The starting design is an antibody Fv, a paired heavy chain (HC) and light chain (LC), set against a DUF4258 domain-containing protein from the Microgenomates group.

Target sequence, possibly one domain of the protein: MIIFSDHALEQNKKRKIPKKRIIETVRNPEEILDSFKGRKLTRKQFGNKILEVVTTAEGLNTIIITQYYLGGDYESKIRQKN

Starting design: VH: EVQLQQSGPELVQPGASVKISCKTSGYNLFLGAVHWVKQSHGKSLEWIGGINPNTGFTSYKQSFKDKATLTVDKSSSTAYMELNSLTSEDSAVYYCATQDFEYWGQGTLVTVSA VL: DILLTQSPAILSVSPGERVSFSCRASQSASDSLHWFQQRINGSPRLLIEYISTLQSGIPSRFSGSGSGTDFTLTINSVESEDIADYYCQQNEGDVITFGSGTKLEIK

Modelled complex:
């Protein structure tokens, strides 16, 4: 089951990213990267922005640690790699 | 575009073991747990257990702890369930599913001959 | 252990009728109650998650409601493609239970 951490909920009060987009990014990512402490970075494009969602595993659950949009510089670099 | 492709039907003798595969295609959807579900003919769905491919953590329904063994090969994006010491009560269709049961395999029929 | 009891076991309706499926938990359940459709010879398909959230691609004639121990799946106007078995599920992460199921038939 996908579960929002208290930190993810607190951060989203400021960032106001639709929960539907966050869940969709975890379920159907376009890019997946390994991160510190066994965390995963999942990424998906929404319009001209890339949403990154940081997750960790706990039992059979996926815990959302935090979420944010990447900057425009990163978006340009992704397009150039292809 | 996401698909869970299961191995084909099995006809086995009592006391044998069977190993069912569940391969993802499209994106790698083993970011979270993979679940296994039993359905006997004309009966409800019964959760067997789940495995987290990232940690190897497993959880089983109590009645399946000595029956089923769940494993994952991340390099091939394939989950496995082994059923041991088969009896006629194990004859069923077995499904794999993603963490939130959003995607399901096509099912694998296991028939244990009397 | 939560037991999910679905009633009735069989619903028989005419095309265009409104139909409701009942799911009752043996004790108060969390909002992690979900609904699945299974057509003959098909795999289960997620319809509704968290009581009332309709999955992408599911027709708007499907809806879910309820709280506590009593939950309902509703089809506003039944179509022939809705002939299937319907299951509720409680998902607590590491504890997962399916209901007994209700078969929908068309008269």
């Amino acid at each position: 089951m996908i579960i929002f951490s208290d930190h993810a909920l607190e951060q989203n009060k400021k960032r106001k990213i639709p929960k539907k987009r966050i869940i969709e990014t975890v379920r159907n990512p376009e890019e997946i990267l390994d991160s510190f402490k066994g965390r995963k970075l999942t990424r998906k494009q929404f319009g001209n922005k890339i949403l990154e969602v940081v997750t960790t595993a706990e039992g059979l659950n996926t815990i959302i640690i935090t979420q944010y949009y990447l900057g425009g510089d990163y978006e340009s670099k992704i397009r150039q790699k292809n | 575009e996401v698909q869970l492709q299961q191995s084909g039907p099995e006809l086995v003798q009592p006391g044998a073991s069977v190993k069912i595969s569940c391969k993802t295609s499209g994106y790698n959807l083993f970011l979270g747990a993979v679940h296994w579900v039993k359905q006997s003919h004309g009966k409800s769905l019964e959760w067997i257990g789940g495995i987290n491919p990232n940690t190897g953590f497993t959880s089983y329904k109590q009645s399946f702890k000595d029956k089923a063994t769940l494993t994952v090969d991340k390099s091939s994006s394939t989950a496995y369930m082994e059923l041991n010491s088969l009896t006629s009560e194990d004859s069923a269709v077995y499904y794999c599913a993603t963490q939130d049961f959003e995607y399901w395999g096509q099912g694998t029929l296991v028939t244990v001959s009397a | 252990d939560i037991l999910l009891t679905q009633s009735p076991a069989i619903l028989s309706v005419s095309p265009g009728e409104r139909v409701s499926f009942s799911c009752r938990a043996s004790q108060s359940a969390s909002d992690s109650l979900h609904w699945f459709q299974q057509r003959i010879n098909g795999s289960p398909r997620l319809l509704i998650e968290y009581i009332s959230t309709l999955q992408s691609g599911i027709p708007s004639r499907f809806s879910g409601s309820g709280s506590g121990t009593d939950f309902t799946l509703t089809i506003n106007s039944v179509e022939s493609e809705d002939i299937a078995d319907y299951y509720c599920q409680q998902n607590e992460g590491d504890v997962i239970t399916f209901g007994s199921g209700t078969k929908l038939e068309i008269k």

Numbering runs sequentially along each chain rather than following an antibody scheme, and residues without an HC or LC label belong to the target. Every structure and binding effect here is computed, not measured, and may be mistaken.

HC Ala33, HC Phe57 and HC Ser59 gather around Leu60, in a target loop. HC Gln99 and LC Tyr50 lie against Met1, in the target's first strand. Arg27, on a helix, forms salt bridges with HC Asp100, HC Glu102 and LC Glu49. Each step is compared with the baseline, the best design up to that point.

## Step 1: LC position 49

What happens when LC glutamate 49 is changed to aspartate?

Prediction: Binding is about the same. This framework residue keeps its salt bridge to Arg27 despite being one carbon shorter, so either acid seems able to reach. Met1 picks up contacts with HC Gln99, HC Phe101 and LC His34, to no clear benefit. The baseline stays.

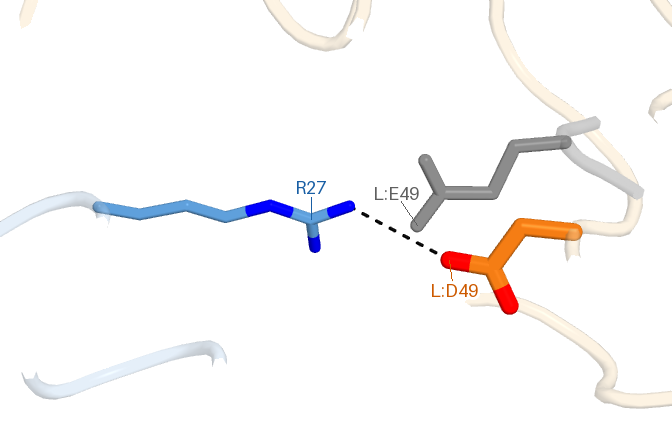
LC glutamate 49 to aspartate beside Arg27, with the old side chain gray, the new one orange and target residues blue. Here and below, any dashes link polar atoms that lie close in one sampled model; the description keeps to bonds found in a majority of the models.

## Step 2: HC position 33

How does the design fare with HC alanine 33 to tyrosine?

Prediction: It is expected to be a far weaker binder. The alanine, in CDR-H1, rests its methyl group against Leu60. The variant cannot be placed reliably on the target, so its contacts are unknown, but a large ring may simply not fit here. Alanine stays.

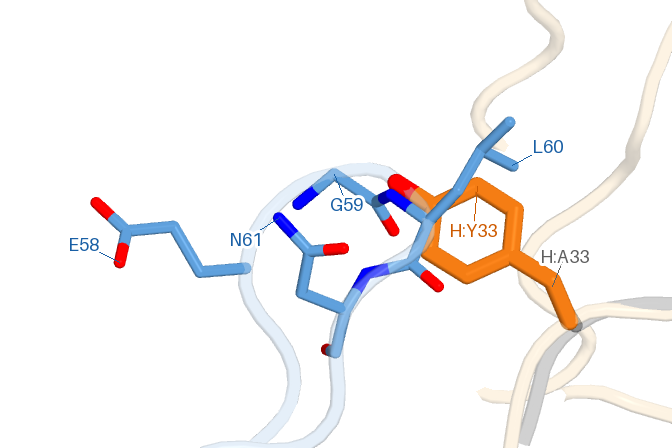
HC alanine 33 to tyrosine, laid onto the baseline pose near Glu58, Gly59, Leu60 and Asn61.

## Step 3: HC position 103

What comes of swapping HC tyrosine 103 to aspartate?

Prediction: The ranking hardly moves. The tyrosine, at the end of CDR-H3, hydrogen bonds to Asn28, while the aspartate makes no lasting contact. That bond apparently contributes little, perhaps because water can replace it. The swap is not kept.

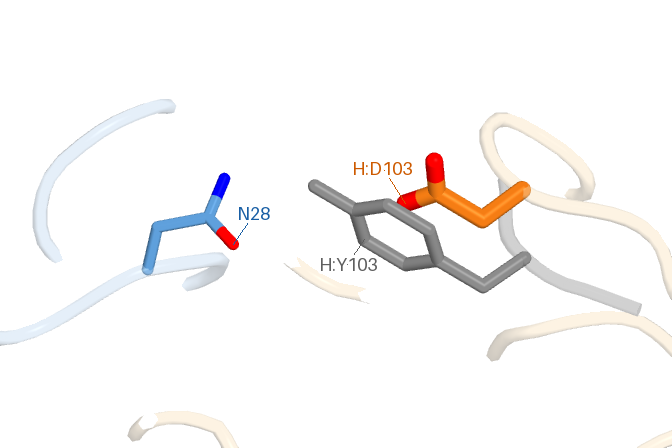
HC tyrosine 103 to aspartate, shown with Asn28.

## Step 4: HC 32 and LC 53

What if HC glycine 32 to proline comes together with LC threonine 53 to valine?

Prediction: The pair is predicted to boost binding. In CDR-H1, proline only grazes Thr62, as glycine did, though it may stiffen the loop. In CDR-L2, threonine had no steady partner, but valine meets Lys20, whose long hydrocarbon stem can suit a nonpolar neighbor.

The pose also shifts. LC Asp31 gains a salt bridge to Lys19, HC Phe101 and LC His34 reach Met1, and HC Leu31 leaves Pro29 and Ile32. Neither swap can be credited alone, and both enter the baseline.

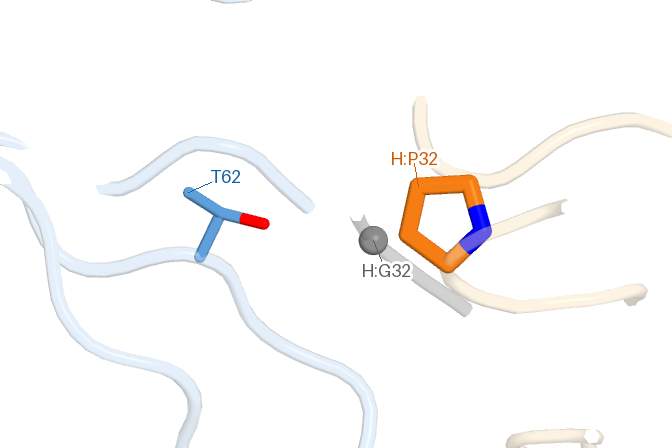
HC glycine 32 to proline, shown with Thr62.

## Step 5: LC position 94

Does LC aspartate 94 to histidine make a difference?

Prediction: Predicted affinity is essentially unchanged. The aspartate, in CDR-L3, touches Leu60 and hydrogen bonds to its backbone and to Asn61. Histidine keeps the Asn61 bond but leans on Glu58 and Gly59 instead, and LC Asn91 also bonds to Asn61. This looks like an even trade along the loop, and aspartate remains.

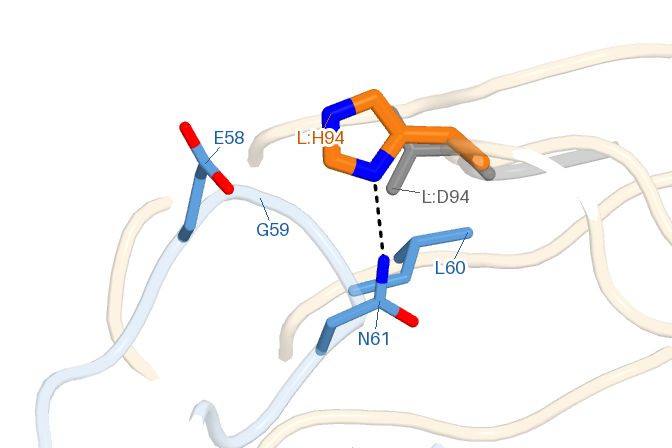
LC aspartate 94 to histidine beside Glu58, Gly59, Leu60 and Asn61.

## Step 6: HC 33 and HC 50

Where do HC alanine 33 to asparagine and HC glycine 50 to tyrosine take the design?

Prediction: It ranks far worse. In the baseline, the alanine contacts Leu60 and the glycine, in CDR-H2, just brushes it. No dependable pose emerges for the variant. Both swaps add bulk where Leu60 sits, so crowding is plausible, though either could be responsible. Both are dropped.

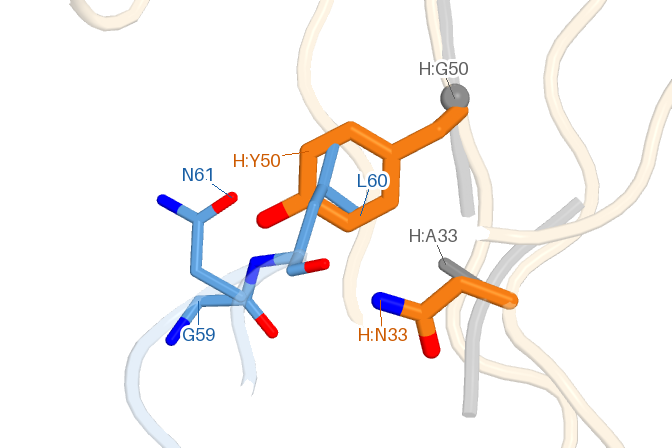
HC glycine 50 to tyrosine and HC alanine 33 to asparagine, laid onto the baseline pose near Gly59, Leu60 and Asn61.

## Step 7: HC 32 and LC 50

What follows from HC proline 32 to phenylalanine plus LC tyrosine 50 to leucine?

Prediction: The variant is expected to bind about as well as the baseline. The phenylalanine makes only glancing contact with Val26, Arg27 and Thr62. In CDR-L2, leucine keeps the tyrosine's nonpolar contacts with Phe4 and Ile23 but gives up Ile2, including a hydrogen bond to its backbone.

Elsewhere, HC His35 takes over from HC Ala33 against Leu60, and HC Gln99 no longer rests on Met1. Gains and losses may cancel, and neither swap is kept.

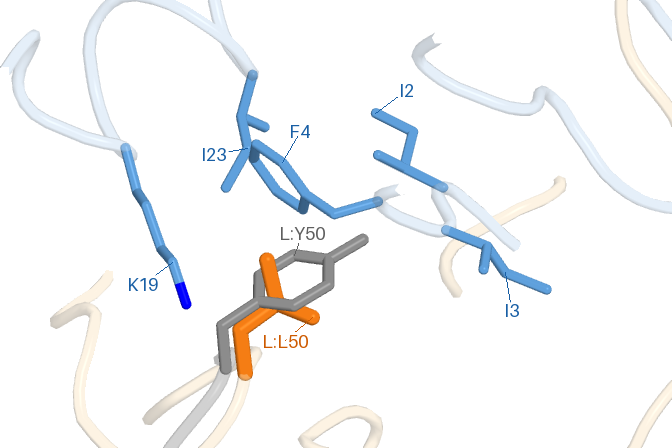
LC tyrosine 50 to leucine among Ile2, Ile3, Phe4, Lys19 and Ile23.

## Step 8: HC 35 and LC 34

How does the interface respond to HC histidine 35 to aspartate with LC histidine 34 to methionine?

Prediction: Predicted affinity is much lower. HC His35 lies at the edge of Leu60, and LC His34 sits against Met1. The variant's position on the target is too uncertain to read contacts from. A charge beside a leucine could be costly, as could reshaping the site that holds Met1, and this step cannot separate the two. Both histidines stay.

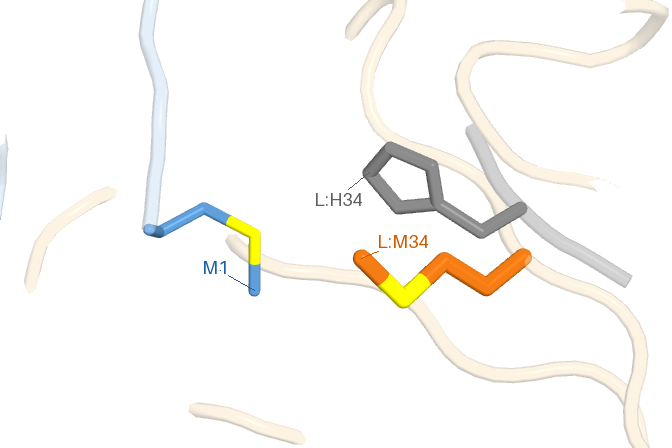
LC histidine 34 to methionine, shown with Met1.

## Step 9: HC 32 and HC 50

What is the effect of HC proline 32 to arginine alongside HC glycine 50 to serine?

Prediction: The swaps are predicted to diminish binding sharply, and the variant finds no trustworthy pose. The original residues only skim Thr62 and Leu60, respectively. Position 32 accepted phenylalanine in step 7, so size alone is an unlikely problem there, although arginine's charge could be unwelcome near Arg27. Alternatively, even serine may crowd Leu60. The baseline is unchanged.

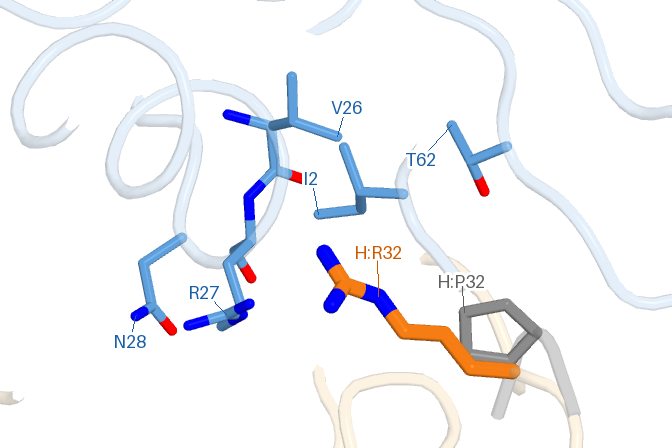
HC proline 32 to arginine, laid onto the baseline pose near Ile2, Val26, Arg27, Asn28 and Thr62.

## Step 10: LC 89 and LC 96

What do LC glutamine 89 to isoleucine and LC isoleucine 96 to phenylalanine do together?

Prediction: The design ranks about level with the baseline. Both sit in CDR-L3. Position 89 remains at the fringe of Met1, while the ring at 96 keeps Met1 and extends to Leu60. HC Leu29 gains Pro29 and Ile32, and LC Asn91 loses Met1. The extra nonpolar surface seems to fit without paying off, and it is not carried forward.

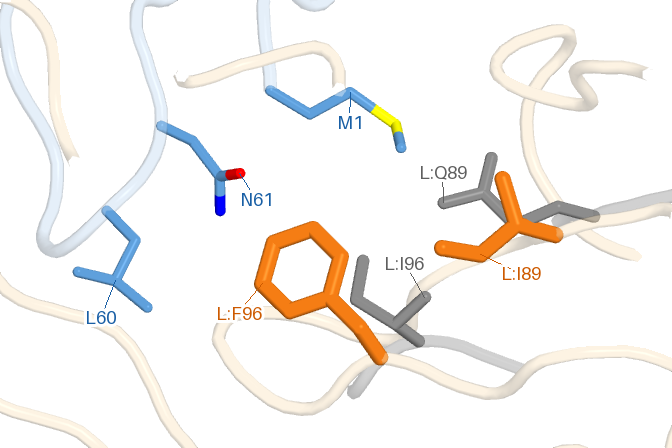
LC isoleucine 96 to phenylalanine and LC glutamine 89 to isoleucine near Met1, Leu60 and Asn61.

## Step 11: LC position 56

How does LC serine 56 to glutamate compare?

Prediction: No real change in binding is expected. The serine, in CDR-L2, scarcely reaches Lys20, whereas glutamate forms a salt bridge with it. Charge pairs at a protein's surface often do little more than repay the cost of displacing water, which may apply here. Serine stays.

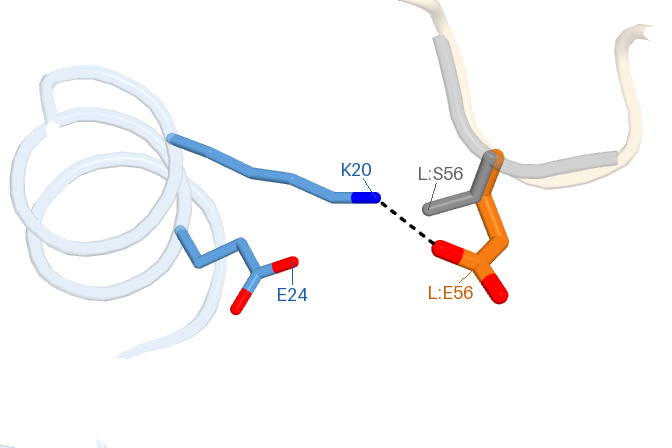
LC serine 56 to glutamate, shown with Lys20 and Glu24.

## Step 12: HC 57 and LC 30

What results from HC phenylalanine 57 to tyrosine combined with LC serine 30 to arginine?

Prediction: The design is predicted to bind more tightly. In CDR-H2, tyrosine covers Gly59 and Leu60 just as phenylalanine did. In CDR-L1, the serine had no regular contact, but the long, positive arginine forms a salt bridge with Asp6 and a hydrogen bond to the Phe4 backbone.

LC Asp31 also gains Leu9, while hydrogen bonds from HC Asn52 to the Gly59 backbone and from LC Asp94 to Asn61 disappear. The contacts point toward the arginine, but it is never tried alone. Both swaps join the baseline.

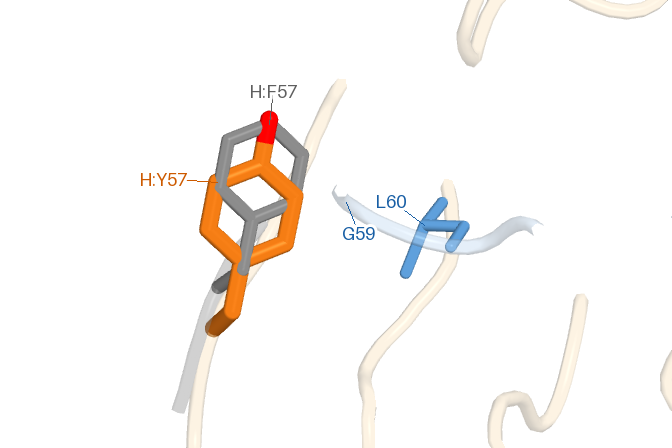
HC phenylalanine 57 to tyrosine beside Gly59 and Leu60.

## Step 13: HC 30 and HC 50

How do HC phenylalanine 30 to tyrosine and HC glycine 50 to threonine play out?

Prediction: The variant is expected to be a much weaker binder, with no well-defined placement on the target. The phenylalanine, in CDR-H1, has only slight contact with Ile32, and the glycine with Leu60. Tyrosine, serine and threonine at HC 50 have now all accompanied steep drops. Each came with another swap, but the pattern suggests that Leu60 needs the space glycine leaves. Neither swap is kept.

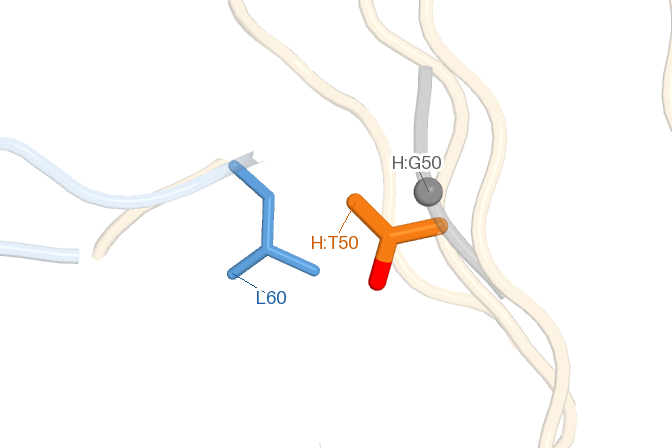
HC glycine 50 to threonine, shown with Leu60.

## Step 14: HC position 102

What happens with HC glutamate 102 to leucine?

Prediction: Predicted affinity is higher. The glutamate, in CDR-H3, both lies against Arg27 and forms a salt bridge with it, and leucine keeps only the close contact. Arg27 still pairs with HC Asp100 and LC Glu49, so a nonpolar cover for its stem may be worth more than another acid.

HC Phe30 gains Pro29 and LC Asn91 gains Ile3, while HC Asp100 loses Met1 and its hydrogen bond to the Ile2 backbone. This single swap enters the baseline.

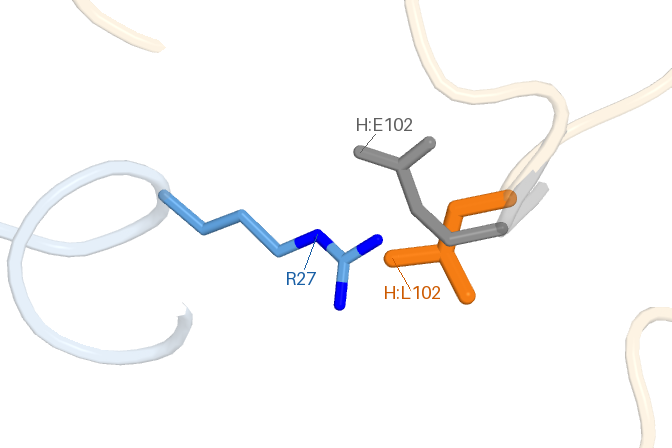
HC glutamate 102 to leucine beside Arg27.

## Step 15: HC 30 and LC 91

What does HC phenylalanine 30 to valine bring when paired with LC asparagine 91 to serine?

Prediction: The ranking is much the same. Valine trades Pro29 for Val26, Ile32, Lys40 and Thr42, and its backbone hydrogen bonds to Thr62. HC Leu31 reaches Ile2 and Val26, and HC Asn28 bonds to the Arg27 backbone.

However, the shorter serine in CDR-L3 nearly loses touch with Met1 and Ile3, and LC Asp31 lets go of Phe4 and Leu9. The HC's gains may be offset by the LC's losses. The baseline stands.

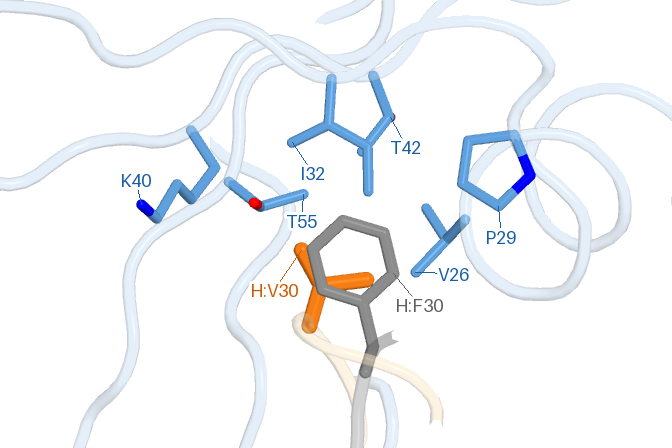
HC phenylalanine 30 to valine among Val26, Pro29, Ile32, Lys40, Thr42 and Thr55.

## What this target wants

The best design is the one from step 14, which ranks far better than the start and has a confidently modelled interface. It carries HC Pro32, HC Tyr57, HC Leu102, LC Arg30 and LC Val53.

Final design: VH: EVQLQQSGPELVQPGASVKISCKTSGYNLFLPAVHWVKQSHGKSLEWIGGINPNTGYTSYKQSFKDKATLTVDKSSSTAYMELNSLTSEDSAVYYCATQDFLYWGQGTLVTVSA VL: DILLTQSPAILSVSPGERVSFSCRASQSARDSLHWFQQRINGSPRLLIEYISVLQSGIPSRFSGSGSGTDFTLTINSVESEDIADYYCQQNEGDVITFGSGTKLEIK

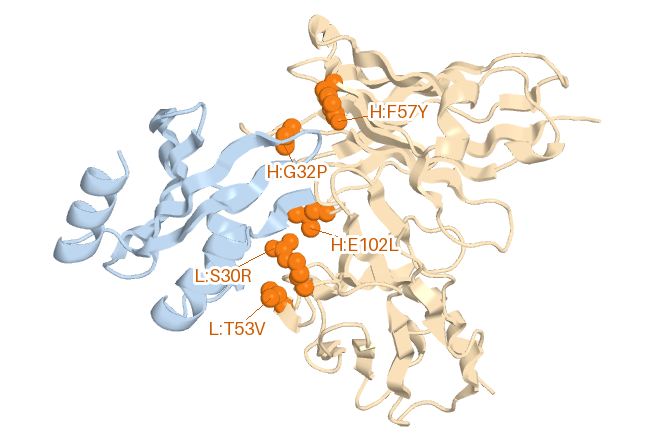
The final complex, with the target pale blue, the binder pale orange and the side chains that differ from the start as orange spheres.

The predictions favor a snug fit around Met1 and Leu60. Met1 is held by HC Gln99, HC Phe101, LC His34, LC Asn91 and LC Ile96. Leu60 appears to want an aromatic ring at HC 57, with room left by alanine at HC 33 and glycine at HC 50.

Around Arg27, the favored arrangement is acids at HC 100 and LC 49 with a leucine at HC 102. A large hydrophobic side chain at LC 50 covers Phe4 and Ile23. LC Arg30 facing Asp6 and LC Val53 against Lys20 also belong to favored designs, although each arrives with a partner swap, HC Tyr57 and HC Pro32 respectively.

The predictions argue against enlarging HC 33 or HC 50, and against replacing HC His35 and LC His34 together with aspartate and methionine. They also give little reason to add contacts for their own sake, since a new salt bridge to Lys20 and more nonpolar bulk near Met1 both leave predicted binding about where it was.